# Nanobody replacements against an IS200/IS605 family transposase

The starting design is a 119-residue nanobody (VHH) modelled against the edge and face of a β-sheet, and the flanking helices, in an IS200/IS605 family transposase from Spirochaetales. All complexes here are computed, so every binding outcome is a prediction rather than a measurement.

Target sequence: MASEKNLNRYSAAHAVYNLHYHIVFCPKYRRPVLETLESELRELFEQKAKELNVKIEAMEIMPDHVHLVVLASPAITPQLIVNQMKGYTSHVLRERHDWLRSRLPTLWTRSYYIGSAGVVSQETIMKYIENQKNV

Starting nanobody: QVQLQESGGGLVQAGGSLRLSCAASGISVSTTTAAWYRQTPGKQRERIAIISRSGFTYYVDSVKGRFTISRDDAKNTMYLQMNSLIPEDTAVYYCNLRDTFTTTGEDFWGRGTQVTVSS

The two are predicted to dock like this:
């Protein structure tokens, strides 16, 4: 199970793709907890990206949100990418930092924004981020 | 070679305003996360304002509502508008750019500019 890639790994060599995902997610309650975690987050996101065989093309870590641009094959779903990125970083950072466990019930909110078009609406991303204050 | 040059610092009376500029060469401000830091003697450098490549901003509480970070991509320059200055704002101010197209978080720093607010 853990060593098996999806059923498309043997046929993935026949796909031509240009899939860029713009992924935005926030700490719980949009608390500005990421400032002191930037270098660790970068390392952990890269580790997970390498494991998933996806490429992070751009990464911004703001105090209250993360914006990733990820190139991925059609063989992996955006949902899996996001779940793995959020789950891994939440687990590791909460193990390393007691104040994260005492301050927040989870590191990230349950939701995320994702866009796959070449044009990403800044207004839509802003509304998503603003709506994370109470969740 | 990346170079950042701050300007606009100086002596100002409490309640006054200053605009700091950070001119960049060797890197495009439009591809960066940009920030202003400040440092007082004997203390660690503090990030007080940050602007994302997309224009989202964040400020520490001590400057929120008084300071505004911005950039002008055509002039390749970042700014900090500082209003309602108080003596506690006295510090050396540094600009910082981080390239978003690397994942290592490589930073570029200016040399700093002194801001002194007299009472």
């Amino acid at each position: 199970m853990a060593s098996e890639k999806n059923l498309n790994r043997y046929s993935a060599a026949h796909a031509v793709y240009n899939l860029h995902y713009h992924i935005v997610f926030c700490p719980k309650y949009r608390r500005p907890v990421l400032e002191t975690l930037e270098s660790e987050l970068r390392e952990l996101f890269e580790q997970k990206a390498k494991e998933l065989n996806v490429k992070i093309e751009a990464m911004e870590i703001m105090p209250d949100h993360v914006h990733l641009v990820v190139l991925a094959s059609p063989a992996i779903t955006p949902q899996l990418i996001v779940n793995q990125m959020k789950g891994y970083t939440s687990h590791v950072l909460r193990e390393r930092h007691d104040w994260l466990r005492s301050r927040l019930p989870t590191l990230w909110t349950r939701s995320y924004y994702i866009g796959s078009a070449g044009v990403v609406s800044q207004e839509t991303i802003m509304k998503y981020i603003e709506n994370q204050k109470n969740v | 070679q990346v170079q950042l040059q701050e300007s606009g610092g100086g002596l100002v009376q409490a309640g006054g305003s200053l605009r700091l500029s950070c001119a960049a060469s060797g890197i495009s401000v439009s591809t960066t996360t940009a920030a202003w830091y400040r440092q007082t003697p004997g203390k660690q450098r503090e990030r007080i304002a940050i602007i994302s490549r997309s224009g989202f901003t964040y400020y520490v509480d001590s400057v929120k509502g008084r300071f505004t970070i911005s950039r002008d991509d055509a002039k390749n320059t970042m700014y900090l508008q500082m209003n309602s200055l108080i003596p506690e704002d006295t510090a050396v101010y540094y600009c910082n750019l981080r390239d978003t197209f690397t994942t290592t978080g490589e930073d570029f720093w200016g040399r700093g500019t002194q801001v002194t607010v007299s009472s």

Numbering runs sequentially along each chain, without an antibody scheme. The nanobody's CDR2 lies over target M62 and P63, while CDR3 follows the strand carrying target A58, M59 and E60. T33 in CDR1 also reaches E60, and framework R47 forms salt bridges with target E35 and E38. Each design is built on the best design so far and compared with it.

## Design 1: T103→R

In CDR3, T103 hydrogen-bonds to target E46 and packs against E46, I56 and M59. With arginine here, predicted affinity decreases, and the starting design stays. R103 only grazes E46. Although its charge complements glutamate, the long side chain probably fits this spot less well than compact threonine.

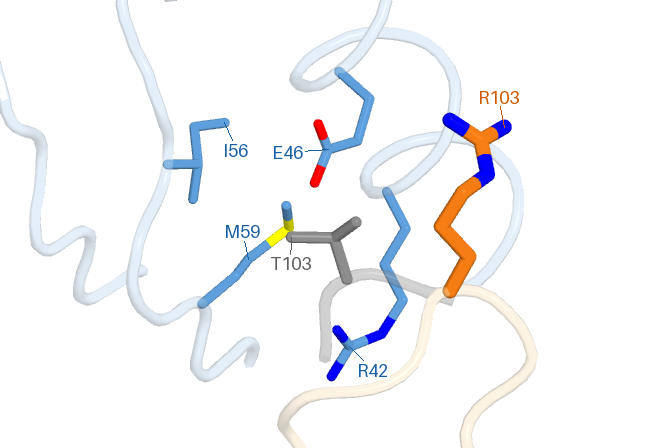
T103→R near target R42, E46, I56 and M59, with the old side chain gray, the new one orange and target residues blue. Here and below, any dashes link polar atoms that lie close in one sampled model; the text follows the consensus of the predictions, so the two can differ.

## Design 2: I50→F + R53→K + R98→K

In CDR2, I50 rests on target M62 and P63, and R53 makes a backbone hydrogen bond to E60. R98 in CDR3 forms a salt bridge with target E38, close to the like-charged R42. Predicted affinity decreases sharply, and the set is dropped. No reliable pose emerges. Both lysines preserve charge, so the bulkier ring at 50 is a suspect, but the effects cannot be separated.

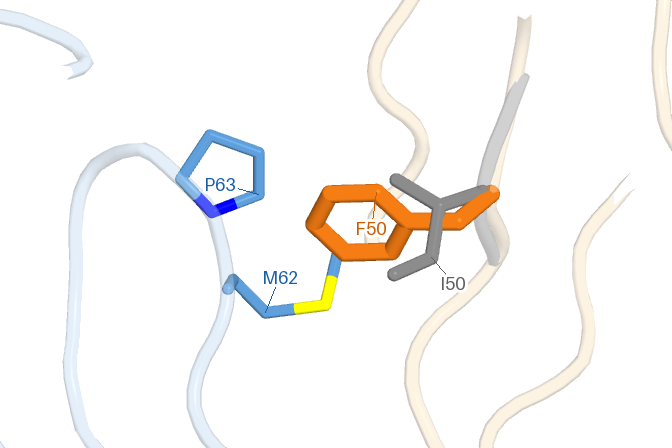
I50→F beside target M62 and P63, with the variant overlaid on the earlier pose.

## Design 3: T33→G

T33 hydrogen-bonds to target E60 on the sheet. Removing its side chain decreases predicted affinity, so threonine stays. G33 hardly reaches E60, and the binder's T103 also loses its hydrogen bond to target E46. The threonine hydroxyl likely helps hold the nanobody in register.

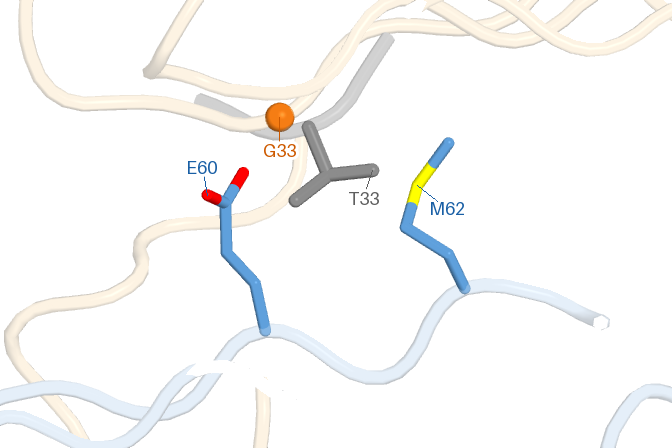
T33→G beside target E60 and M62.

## Design 4: F56→N

F56 in CDR2 packs against target H65 and the helix residues M126 and I129. Predicted affinity increases with asparagine, making this the best design so far. N56 keeps only the H65 contact. Giving up hydrophobic packing is usually costly, and the contacts do not explain the gain.

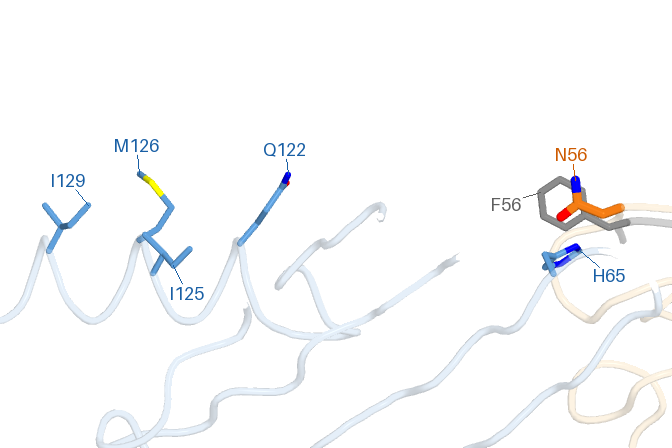
F56→N near target H65, Q122, I125, M126 and I129.

## Design 5: T33→G

In the N56 background, T33 both hydrogen-bonds to and packs against target E60. This time glycine brings a large decrease in predicted affinity and is again discarded. The complex cannot be modelled with confidence. The hold on E60 may matter more once position 56 no longer leans on the helix.

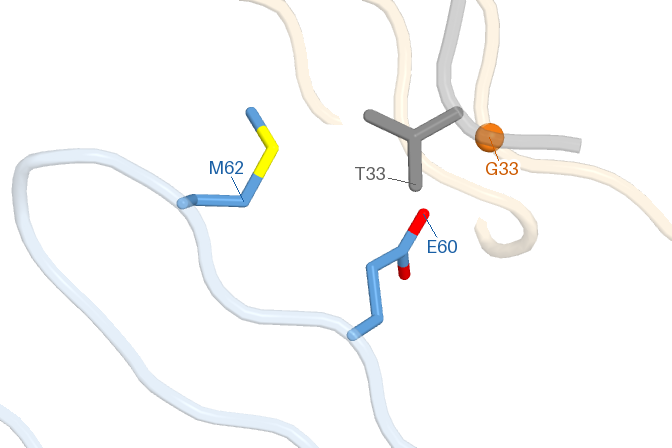
T33→G in the N56 design, with target E60 and M62.

## Design 6: S52→F

The small S52 in CDR2 sits against target M62. Predicted affinity decreases steeply with phenylalanine, so serine remains. The model finds no convincing placement. An aromatic ring can pack well on methionine, but there is probably no room for one here.

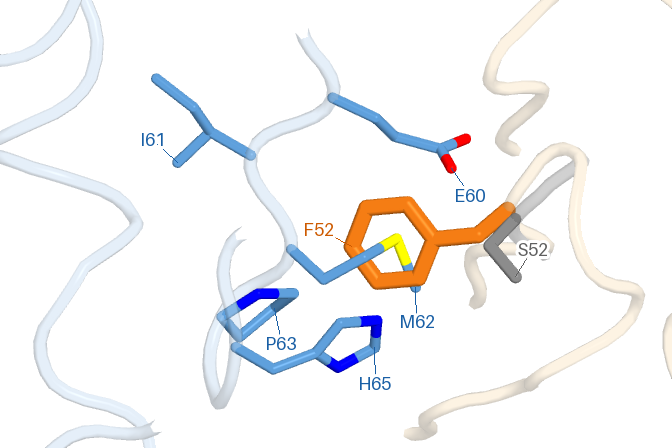
S52→F overlaid on the earlier pose, near target E60, I61, M62, P63 and H65.

## Design 7: I50→N

I50 covers the nonpolar side chains of target M62 and P63. Asparagine causes a large decrease in predicted affinity and is not kept. The binding pose becomes uncertain. A polar amide likely makes a poor partner for this patch, since burying it costs hydrogen bonds to water.

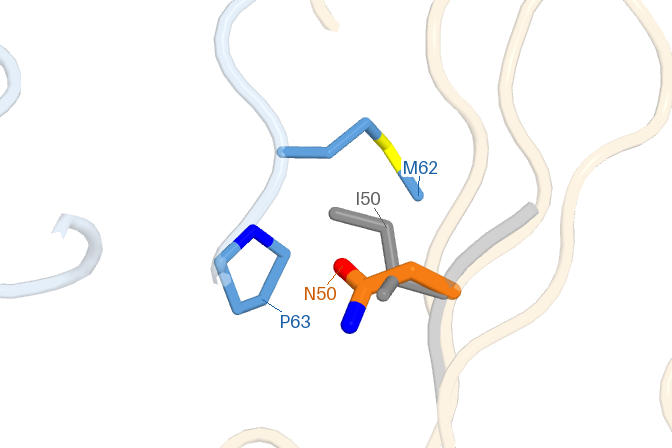
I50→N overlaid on the earlier pose, beside target M62 and P63.

## Design 8: R98→P

R98 pairs with target E38 and lies near R42, both on a helix. With proline, predicted affinity decreases greatly, so arginine is retained. No dependable complex is obtained. Proline removes the charge, but it also restricts the backbone and may distort the base of CDR3.

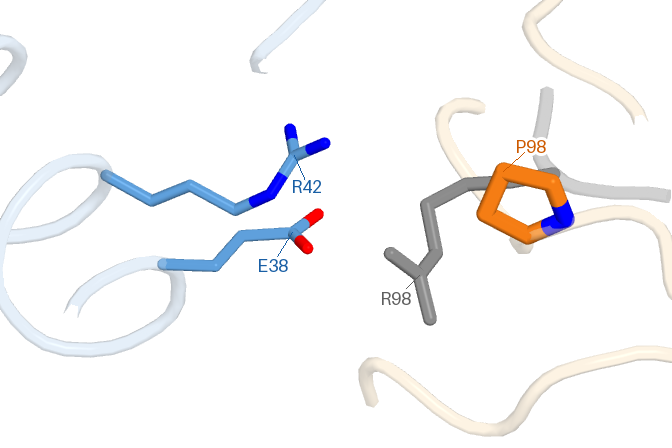
R98→P overlaid on the earlier pose, near target E38 and R42.

## Design 9: T33→S + S52→W + R53→G

T33 and R53 both hydrogen-bond to and pack against target E60, while S52 touches M62. Together the replacements produce a steep decrease in predicted affinity, and none is kept. The pose is unresolved. Tryptophan may crowd position 52 as phenylalanine seems to, though trimming the residues around E60 could also contribute.

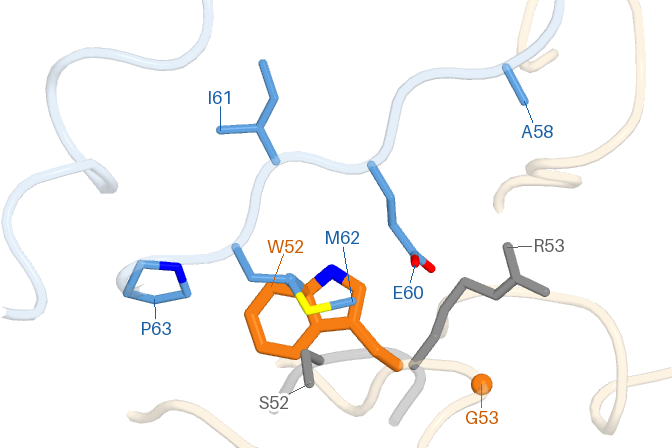
S52→W and R53→G near target A58, E60, I61, M62 and P63.

## Design 10: T100→P

T100 in CDR3 makes a backbone-to-backbone hydrogen bond with target M59 and packs against E60. Predicted affinity decreases, and threonine stays. P100 preserves the backbone bond but loses the E60 packing. That loss, or a stiffer loop along the strand, may account for the result.

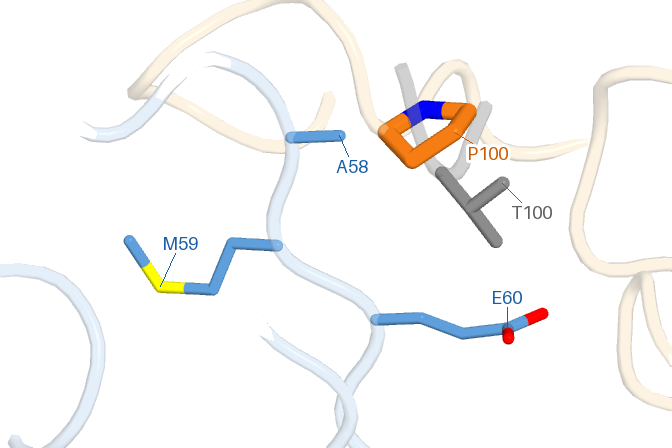
T100→P beside target A58, M59 and E60.

## Design 11: S52→H + F101→K + G105→Q

S52 contacts target M62. In CDR3, F101 packs on target A58 and G105 just brushes R42. The combination is set aside after a large decrease in predicted affinity. It yields no trustworthy pose. Another ring at 52 fits the idea of crowding, but the CDR3 replacements may share the blame.

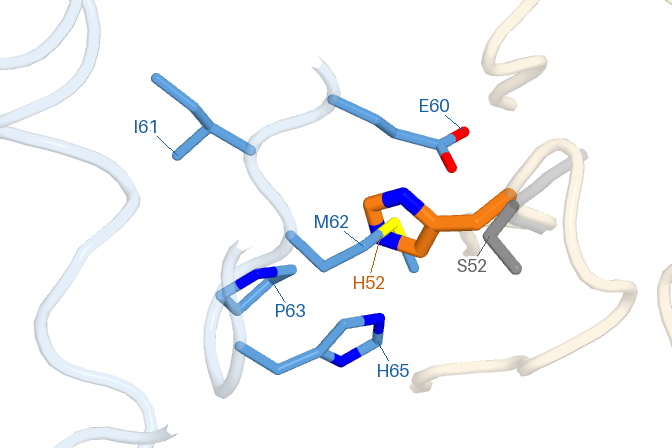
S52→H overlaid on the earlier pose, near target E60, I61, M62, P63 and H65.

## Design 12: S54→W

S54 in CDR2 has no consistent contact with the target. Tryptophan increases predicted affinity, and this becomes the best design so far. W54 spreads over target H22, E60, H67 and V69. The binder's S52 gains a hydrogen bond to E60, while F101 loses its packing on A58. The broad indole ring likely helps by covering an unused part of the sheet.

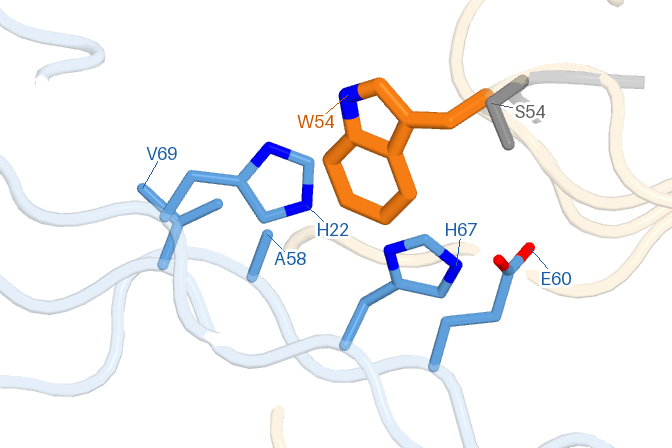
S54→W with target H22, A58, E60, H67 and V69.

## Design 13: T103→V

T103 now packs against target I56 and M59 and makes a backbone hydrogen bond to R42. Predicted affinity is essentially unchanged with valine, and the best design so far keeps threonine. V103 retains the R42 bond and packs on E46 instead, while the binder's T102 adds a backbone hydrogen bond to R42. Set beside the arginine result, this suggests that compact shape matters more here than the hydroxyl.

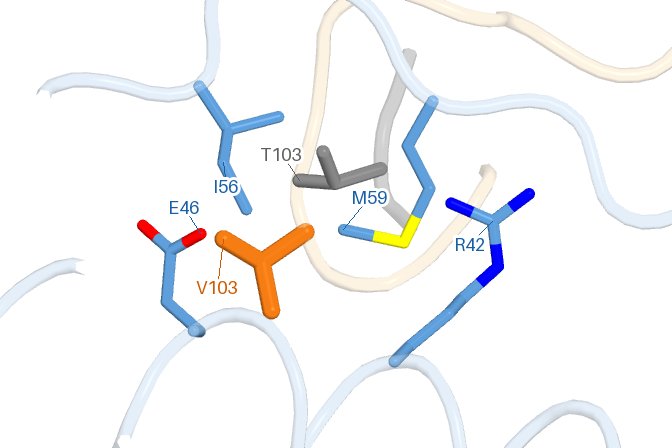
T103→V near target R42, E46, I56 and M59.

## Design 14: N56→F + F101→R + G105→D

N56 rests on target H65, while F101 and G105 only skim E57 and R42, respectively. An increase in predicted affinity follows, and all three replacements enter the best design so far.

The restored F56 packs against target H67, Q122, I125, M126 and I129. D105 forms a salt bridge with R42 and both hydrogen-bonds to and packs on S39, whereas R101 scarcely meets E57 and A58. The binder's R47 picks up a salt bridge to E38 as R98 gives up its own and packs on R42, and T103 loses its backbone bond to R42. The new charge pair and the aromatic packing are plausible contributors, but neither is tested alone.

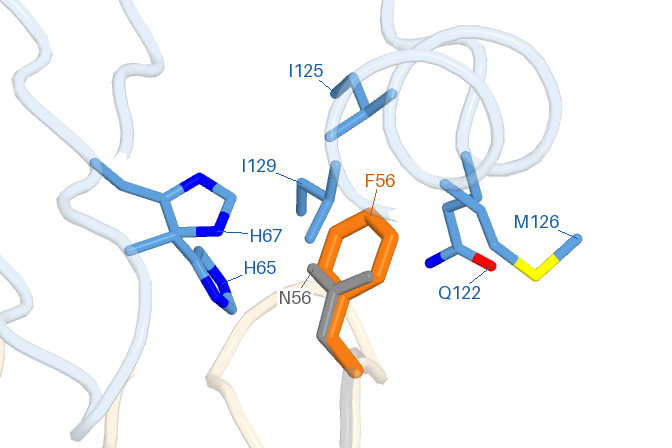
N56→F near target H65, H67, Q122, I125, M126 and I129, with the old binder overlaid on the new pose.

## Design 15: S52→G + W54→V + F56→R

S52 hydrogen-bonds to target E60 and touches M62. W54 covers the sheet, reaches V120 and makes a backbone hydrogen bond to Q122, and F56 lies against H67 and the neighboring helix. Predicted affinity decreases sharply, so the set is rejected. The nanobody shifts to a different pose, with G52 barely reaching target E35, V54 and R56 hydrogen-bonding to it, and R56 forming a salt bridge with E38. These polar contacts apparently cannot make up for the original CDR2 interface.

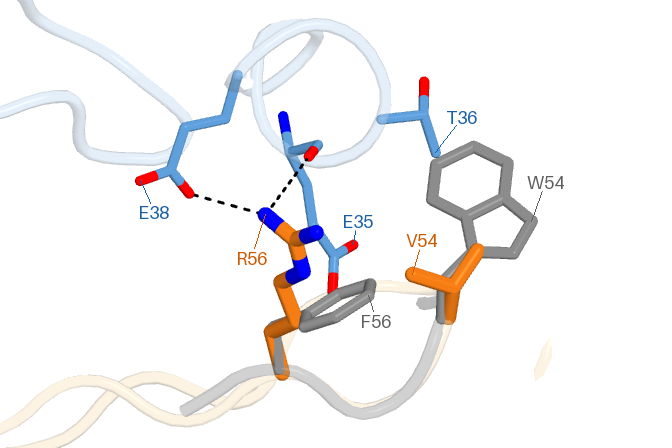
F56→R and W54→V near target E35, T36 and E38, with the old binder overlaid on the new pose.

## The resulting nanobody

Design 14 is the best overall. It differs from the start by S54→W + F101→R + G105→D, with a confidently modelled interface and a large increase in predicted affinity.

Final nanobody: QVQLQESGGGLVQAGGSLRLSCAASGISVSTTTAAWYRQTPGKQRERIAIISRWGFTYYVDSVKGRFTISRDDAKNTMYLQMNSLIPEDTAVYYCNLRDTRTTTDEDFWGRGTQVTVSS

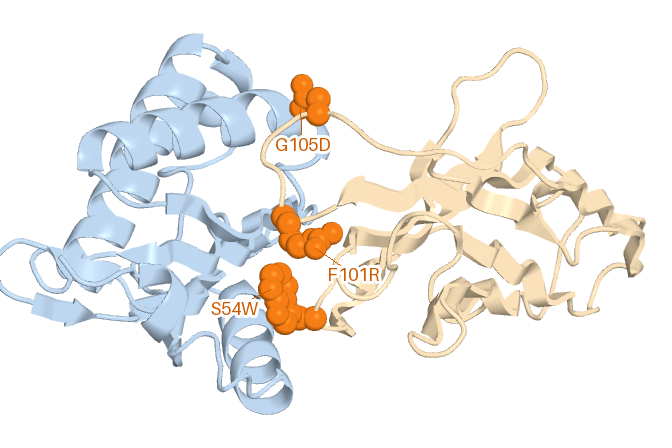
The whole final complex, with the target pale blue, the binder pale orange and side chains that differ from the start as orange spheres.

## What this target wants from a binder

The predictions favor a binder centered on target E60 and M62. Binder T33 and S52 offer small hydroxyl side chains to E60, R53 adds a backbone hydrogen bond, and nonpolar I50 covers M62 and P63 with Y58 alongside. Tryptophan at 54, over target H22, H67 and V69, is the best-supported addition. Phenylalanine at 56 accompanies it against the helix, although asparagine does better there in the starting background.

Along the strand, the models favor threonine at 100, bonded to target M59, and a compact threonine or valine at 103. On the charged helix, binder R47 pairs with E35 and E38, while R98 and the acidic D105 meet R42. The value of D105 and R101 individually remains uncertain.

The predictions argue against glycine at 33, asparagine at 50, rings at 52, proline at 98 or 100, arginine at 103, and replacing S52, W54 and F56 together with glycine, valine and arginine.